Interviewer: The target is a sulfurtransferase TusA family protein from Thiomicrorhabdus.

Its sequence: MKSFDAFVSYVKSVIMLIKLDTKRLACPMPIIKLKKCLAQNSKQEVQILMELTDAGGLKDIPAFCQQQGLLYELVQQSPIIEFKIWRQALPKS

The starting antibody Fv, numbered sequentially along each chain: VH: EVQLVESGGGVVQPGGSLRLSCAVSGFTVSSMDIHWVRQAPGKGLDWVSLISFNGGSTYYADSVKGRFTISRDSSKNSLYLQMNSLRTEDTALYYCAKDQLVLPTGHHFGADIWGQGTMVTVSS VL: DIQMTQSPSSLSASVGDRVTITCRASQSVLELLNWYQQKPGKAPKLLIYVADLLQSGVPSRFSGSGSGTDFTLTISSLQPEDFATYYCQQSRSTPFTFGPGTKVDIK

Here is the predicted structure of the unmutated complex.
Amino acid sequence: MKSFDAFVSYVKSVIMLIKLDTKRLACPMPIIKLKKCLAQNSKQEVQILMELTDAGGLKDIPAFCQQQGLLYELVQQSPIIEFKIWRQALPKS
Amino acid sequence: EVQLVESGGGVVQPGGSLRLSCAVSGFTVSSMDIHWVRQAPGKGLDWVSLISFNGGSTYYADSVKGRFTISRDSSKNSLYLQMNSLRTEDTALYYCAKDQLVLPTGHHFGADIWGQGTMVTVSS
Amino acid sequence: DIQMTQSPSSLSASVGDRVTITCRASQSVLELLNWYQQKPGKAPKLLIYVADLLQSGVPSRFSGSGSGTDFTLTISSLQPEDFATYYCQQSRSTPFTFGPGTKVDIK
């Protein structure tokens, strides 16, 4: 069993996947949309696949996630900036 | 626990100087944007100054520009407001306040932690 | 500088009333508009940020709306602890100007 494929299947079955399109929005609008998306889903495990075109997002998204205790991954910068963003999983103990 | 405590207020004559301090605990003073906001007795809130977390850029209301200087000292985990050439209209309770979130592109999302304020009275 | 106005400047209301306060900016602040509550002798308390997001610990009877230049704070059912002065503040650009405040008194 491939652990990445199993992770993706688990996320889709118990974690809400949200595509967040902020293409052609200038900063700070992508962050505003992201924060509102997180607030609307505050009681739920979510993974956000976020698209942006404003280069300010390359600085703002990591800073926002660090300040909010969110995990993130820069998926690509070109042709469109893409981030994956999710909440920290509970510790295994 | 996140806490801000102002001090250094007092009574001064017009044209005098005063330095306010804001002692920061629960976070590093250079990690967030921190503001000075004042309130004259019986009046509304009046934004005074900001020092930004990234690069320490400083910003001022027009009414205080050239007279007030905001600064911070990481070794003391403190914020300061040096007030020179004081005028009677500077009489107010002075608060320091921490932004809850700040972006490198310069946008702010409200101040969630405030101190109790320190009173500055400018009178002859 | 972005000038902020509030309406009304004061109001009297009874417990249980629906209260609406408006805030207007002289130019667009997008959704970067915050609401604060201040009781006498206390520091301001952040209620709502980014026009409509409720700060942690704030009762759900408080709500915000608006974008651009026109914003509203609503208290759906006024409680005794809600008698205070309410300030809007734009946080799009320095100076981060406050509105003049709206005082809410018990009738």
């Amino acid at each position: 069993m491939k652990s990445f494929d199993a992770f993706v299947s688990y996320v889709k079955s118990v974690i809400m996947l949200i595509k967040l399109d902020t293409k052609r929005l200038a900063c700070p609008m992508p962050i505003i949309k992201l924060k509102k998306c997180l607030a609307q889903n505050s009681k739920q495990e979510v993974q956000i696949l976020m698209e942006l075109t404003d280069a300010g997002g390359l600085k703002d998204i990591p800073a926002f996630c660090q300040q909010q205790g969110l995990l993130y991954e820069l998926v690509q910068q070109s042709p469109i900036i893409e981030f994956k963003i999710w909440r920290q999983a509970l510790p295994k103990s | 626990e996140v806490q801000l405590v102002e001090s250094g207020g007092g009574v001064v004559q017009p044209g005098g100087s005063l330095r306010l301090s804001c002692a920061v605990s629960g976070f590093t003073v250079s990690s967030m944007d921190i503001h000075w906001v004042r309130q004259a007795p019986g009046k509304g809130l009046d934004w005074v100054s900001l020092i930004s977390f990234n690069g320490g850029s400083t910003y001022y209301a027009d009414s205080v520009k050239g007279r007030f200087t905001i600064s911070r000292d990481s070794s003391k985990n403190s914020l300061y407001l040096q007030m020179n050439s004081l005028r009677t209209e500077d009489t107010a309770l002075y608060y320091c306040a921490k932004d809850q979130l700040v972006l490198p592109t310069g946008h702010h999302f409200g101040a969630d932690i405030w101190g109790q304020g320190t009173m500055v009275t400018v009178s002859s | 500088d972005i000038q902020m106005t509030q309406s009304p400047s004061s109001l009297s209301a009874s417990v249980g009333d629906r209260v609406t306060i408006t805030c207007r900016a002289s130019q667009s602040v997008l959704e970067l508009l915050n609401w604060y509550q201040q009781k006498p002798g206390k520091a301001p308390k952040l209620l709502i940020y980014v026009a409509d997001l409720l700060q942690s610990g704030v009762p759900s009877r408080f709500s915000g709306s608006g974008s651009g230049t026109d914003f509203t704070l609503t208290i759906s059912s006024l409680q005794p602890e809600d008698f205070a002065t309410y300030y809007c503040q734009q946080s799009r650009s320095t100076p981060f100007t406050f509105g003049p405040g709206t005082k809410v008194d018990i009738k």

Designer: All structures and binding changes here come from computer predictions for each variant, not from measurements.

Interviewer: Would L:F96L be expected to raise or lower binding?

Designer: Raise it, most likely. Neither side chain at this CDR-L3 position steadily touches the target, so contacts don't explain the gain. This becomes the working design.

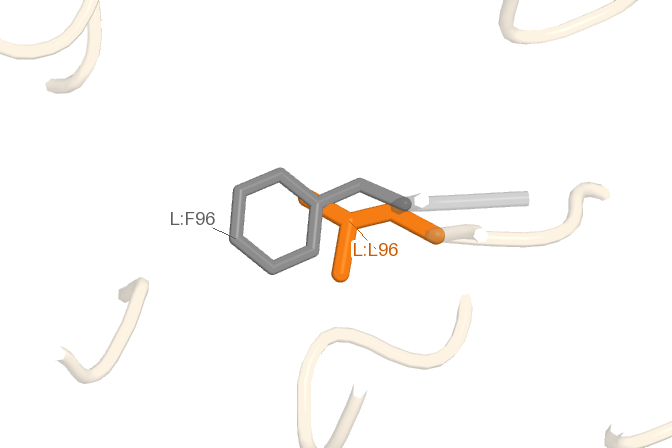
L:F96L, with no target residue near enough to draw; close-ups show old side chains in gray, new ones in orange and target residues in blue. These views use one predicted model apiece and draw its polar contacts as dashes; the description keeps to bonds found in a majority of the models.

Interviewer: Does H:T105S+H:G110A compromise binding?

Designer: Yes, predicted binding weakens, so we keep the working design. In CDR-H3, serine preserves threonine's hydrogen bonds to target D60 but loses its packing against C27, G56 and D60. The missing methyl may matter, although H:A110, itself without steady target contact, could contribute.

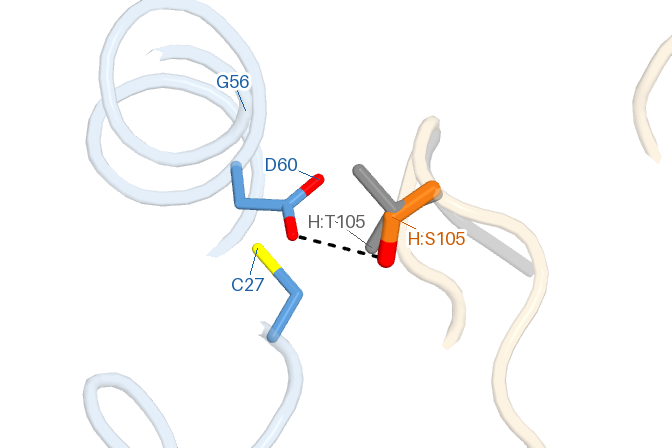
H:T105S with target C27, G56 and D60.

Interviewer: Your verdict on L:D52L+L:L53I: tighter, looser or the same?

Designer: Looser, by prediction, so it is dropped. In CDR-L2, leucine cannot form the salt bridge L:D52 makes with target K36, and L:I53 keeps contact with K36 but loses K35. The backbone hydrogen bond from L:V50 to K36 also disappears.

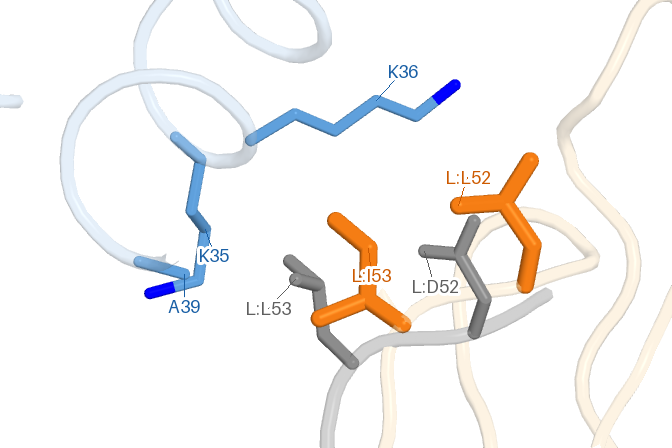
L:D52L+L:L53I with target K35, K36 and A39.

Interviewer: Is L:E31N+L:D52G positive, negative or null for affinity?

Designer: Negative, most likely. L:E31 in CDR-L1 and L:D52 both form salt bridges with target K36, while neither neutral replacement holds any steady contact. Leaving that lysine without its acidic partners is a plausible cause. The working design stays.

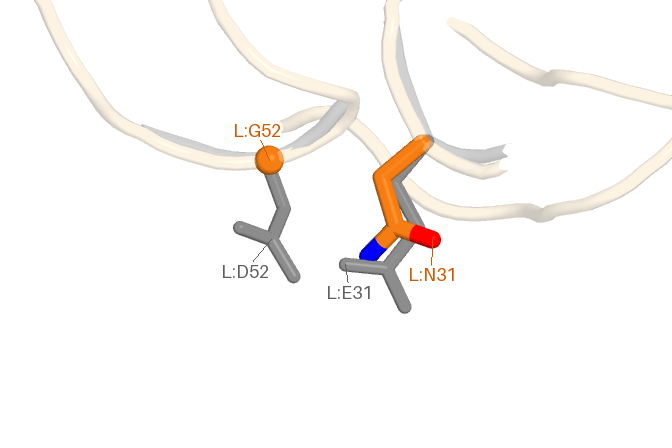
L:E31N+L:D52G, with the old binder overlaid on the new pose and no target residue near enough to draw.

Interviewer: How does H:L103Y+L:D52E affect the favourability of binding?

Designer: It falls sharply in the prediction, and we discard the variant. H:L103 in CDR-H3 normally rests against target I31, D60 and F64. Tyrosine may crowd that spot, or the longer glutamate may misplace the charge facing K36, but the modelled complex is too uncertain to say.

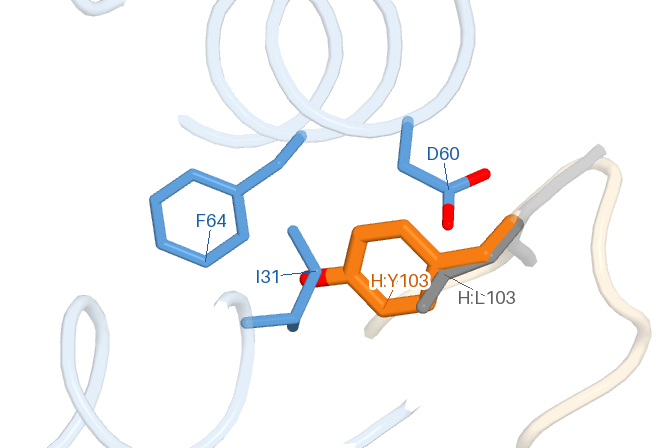
H:L103Y with target I31, D60 and F64.

Interviewer: Is the antibody a worse binder after H:L103D+L:E31Q?

Designer: Yes, it is predicted to be far worse, with no reliable binding arrangement. Aspartate would put a negative charge beside the target's hydrophobic I31 and acidic D60, while glutamine removes a charge that pairs with K36. Either could hurt, and neither is kept.

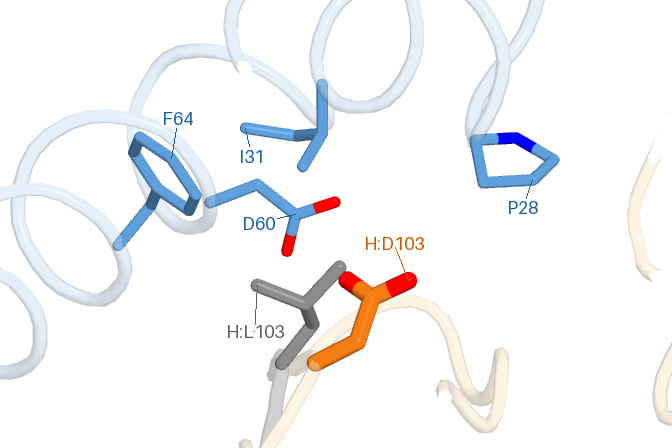
H:L103D overlaid on the earlier design's pose, with target P28, I31, D60 and F64.

Interviewer: Should H:T105D+H:H107R raise or lower binding?

Designer: Lower it greatly, by prediction, so it is set aside. H:T105 hydrogen-bonds to target D60, which would probably repel an aspartate. H:H107 lies against P28, which offers arginine no countercharge. Both explanations are inferences, since the variant has no dependable placement.

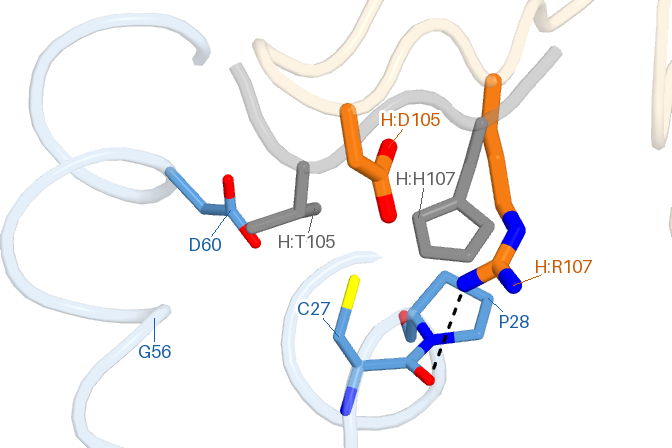
H:T105D+H:H107R with target C27, P28, G56 and D60.

Interviewer: Tell me if H:L103I+L:L30Y compromises binding.

Designer: It does in the prediction, and we leave it behind. Isoleucine only grazes target I31 and D60 and loses F64, suggesting that leucine's shape matters as well as its hydrophobicity. However, tyrosine in CDR-L1 also gives up the contact L:L30 has with target M29.

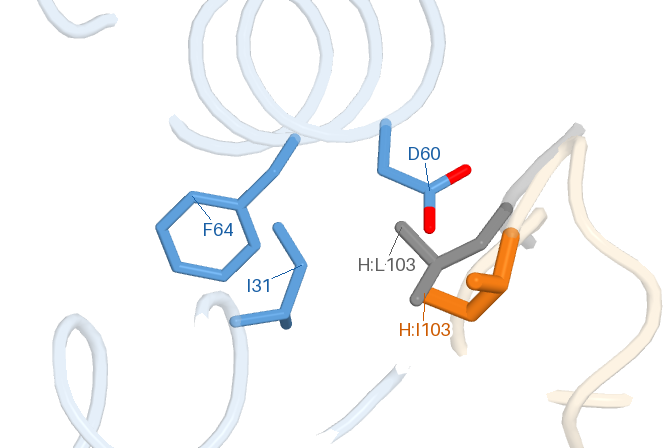
H:L103I with target I31, D60 and F64.

Interviewer: Tighter, looser or the same with H:H107P+L:L53Q?

Designer: Much looser, as modelled, so the working design stands. Proline touches target C27 as well as P28, but may constrain CDR-H3. Glutamine leaves K35 and K36 for I32, and the hydrogen bonds from L:Y49 to K35 and L:V50 to K36 vanish. The two effects can't be separated.

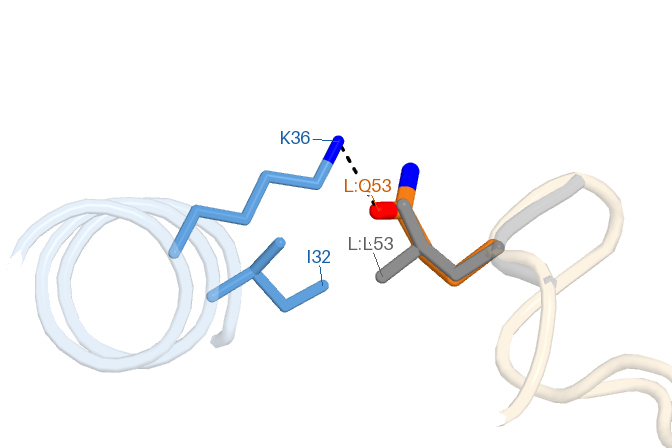
L:L53Q with target I32 and K36, the old binder overlaid on the new pose.

Interviewer: How do you rate H:V102S+L:T94L for affinity?

Designer: Positive, most likely, and both replacements enter the working design. Serine in CDR-H3 keeps valine's backbone hydrogen bond to target Q67, while position 94 in CDR-L3 makes no steady contact either way.

Elsewhere, H:M32 now meets Q67, H:F53 meets A63, and H:Q100 gains a backbone hydrogen bond to Q68. H:T105 loses G56, and light-chain contacts with K35 diminish. The antibody may settle differently, but neither replacement can be credited alone.

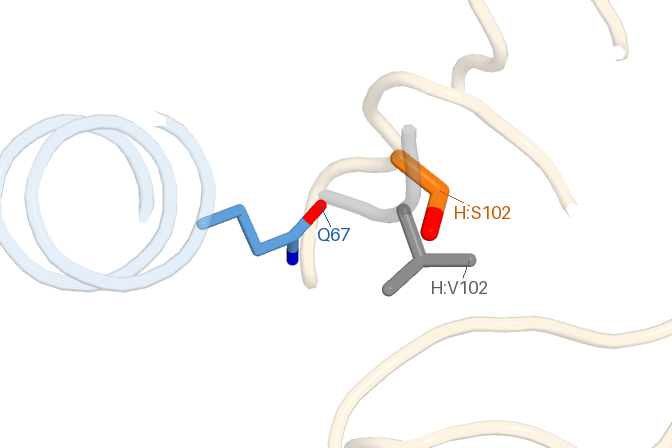
H:V102S with target Q67.

Interviewer: What does H:Q100E+H:H107F do to the favourability of binding?

Designer: It goes up in the prediction, and we carry both forward. Glutamate in CDR-H3 keeps the backbone hydrogen bond to target Q68 and adds a salt bridge with K35. Phenylalanine covers C27 and P28, where histidine reaches only P28, and H:T105 regains G56. Both charge pairing and nonpolar packing could contribute.

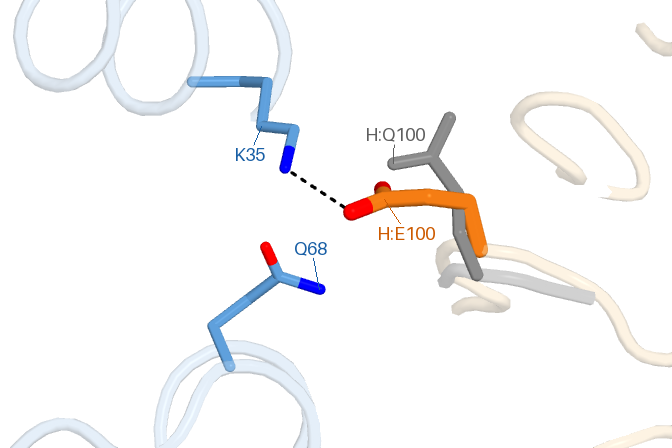
H:Q100E with target K35 and Q68.

Interviewer: Does H:L103Y+L:L30F make a worse binder than that working design?

Designer: Yes, far worse by prediction, with no trustworthy docked position, so it is dropped. Aromatic rings replace leucines that touch target I31 and D60 on the heavy side and P28 on the light side. Both variants containing H:L103Y fare badly, suggesting crowding, though each carries a second replacement.

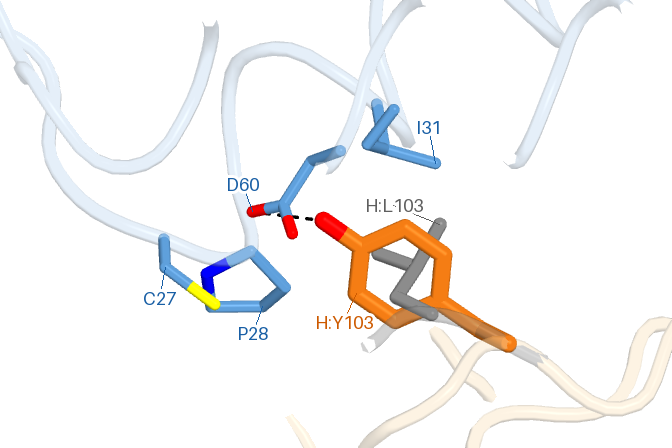
H:L103Y with target C27, P28, I31 and D60.

Interviewer: Would you expect H:F109I to raise or lower binding?

Designer: Lower it, most likely. This CDR-H3 phenylalanine lies across target I31 and I32, whereas isoleucine merely brushes K35. Despite some new contacts elsewhere, the broad ring appears better suited to covering this hydrophobic patch, so it stays.

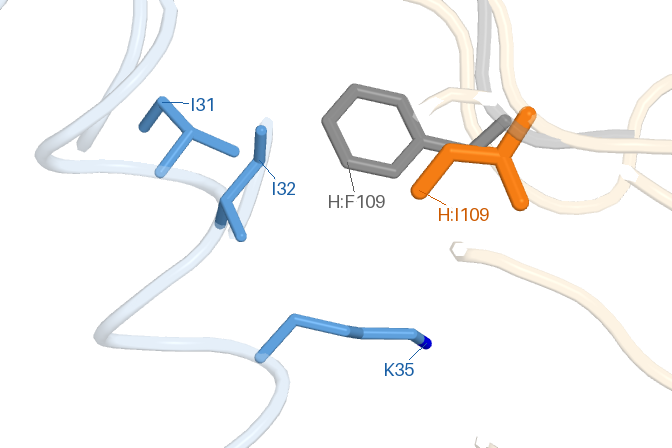
H:F109I with target I31, I32 and K35.

Interviewer: Is binding compromised by H:L103W?

Designer: Yes, severely in the prediction, which finds no convincing fit. This replacement comes alone, so the loss traces to position 103. Tryptophan is probably too bulky for the space leucine fills beside target I31 and D60. We keep leucine.

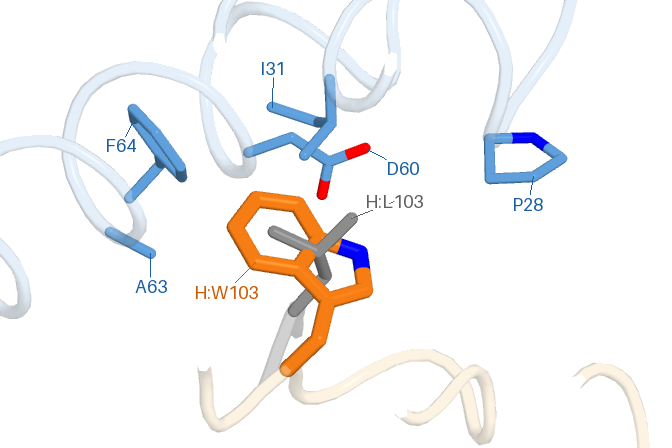
H:L103W with target P28, I31, D60, A63 and F64.

Interviewer: And your verdict on L:E31F?

Designer: Looser, as computed, so glutamate stays. Phenylalanine reaches target M29 but gives up I32 and the salt bridge to K36. L:L32 also loses I32, and L:V50 loses K36. The acid seems to help hold neighbouring light-chain residues against this helix.

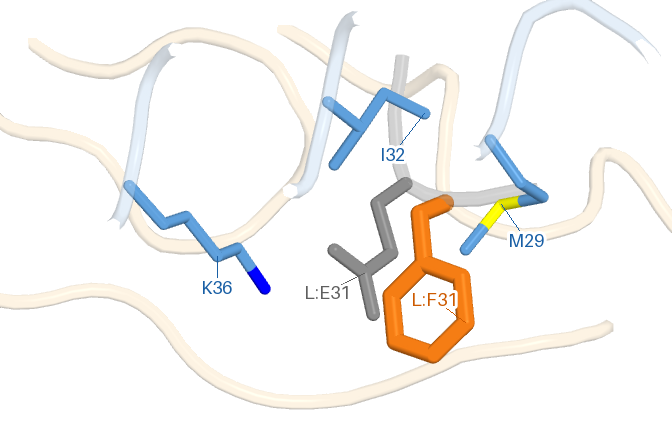
L:E31F with target M29, I32 and K36.

Interviewer: Positive, negative or null for H:L101Y+L:D52N?

Designer: Strongly negative for predicted affinity, so it is not kept. Tyrosine in CDR-H3 retains leucine's contacts with target F64, Q67 and Q68 and adds K35, while asparagine reduces the K36 salt bridge to a hydrogen bond. H:E100 loses its bond to Q68, and H:F109 loses I32. Added bulk, lost charge or both may be responsible.

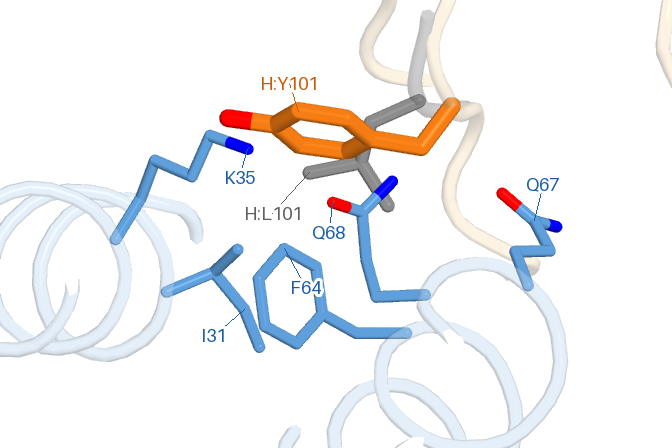
H:L101Y with target I31, K35, F64, Q67 and Q68.

Interviewer: Which design is best overall?

Designer: The one carrying H:Q100E+H:V102S+H:H107F+L:T94L+L:F96L. It is predicted to bind far better than the start, with a confidently modelled interface.

Its sequence: VH: EVQLVESGGGVVQPGGSLRLSCAVSGFTVSSMDIHWVRQAPGKGLDWVSLISFNGGSTYYADSVKGRFTISRDSSKNSLYLQMNSLRTEDTALYYCAKDELSLPTGFHFGADIWGQGTMVTVSS VL: DIQMTQSPSSLSASVGDRVTITCRASQSVLELLNWYQQKPGKAPKLLIYVADLLQSGVPSRFSGSGSGTDFTLTISSLQPEDFATYYCQQSRSLPLTFGPGTKVDIK

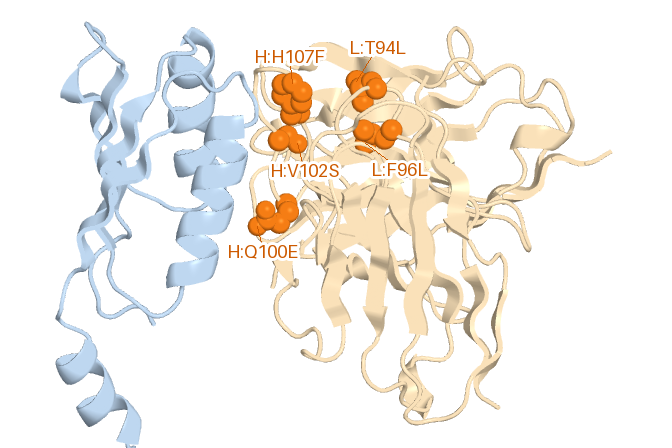
The final complex, with the target pale blue, the binder pale orange and side chains that differ from the start as orange spheres.

Interviewer: What does this target want from a binder?

Designer: The predictions favor acids facing its helical lysines: H:E100 for K35, and L:E31 and L:D52 for K36, with L:L53 lying against both.

They also favor well-fitted nonpolar side chains: H:L103 against I31, H:F109 across I31 and I32, H:F107 over the loop residues C27 and P28, and H:L101 beside F64. H:T105 supplies a small, uncharged hydrogen-bonding partner for D60, while the CDR-H3 backbone engages Q67 and Q68.

They argue against enlarging or reshaping H:L103, shrinking H:F109, placing acids near D60 and removing the acids around K36. The evidence is clearest for H:L103, H:F109 and L:E31, where single replacements isolate the effect; the other preferences are inferred from contacts and paired replacements.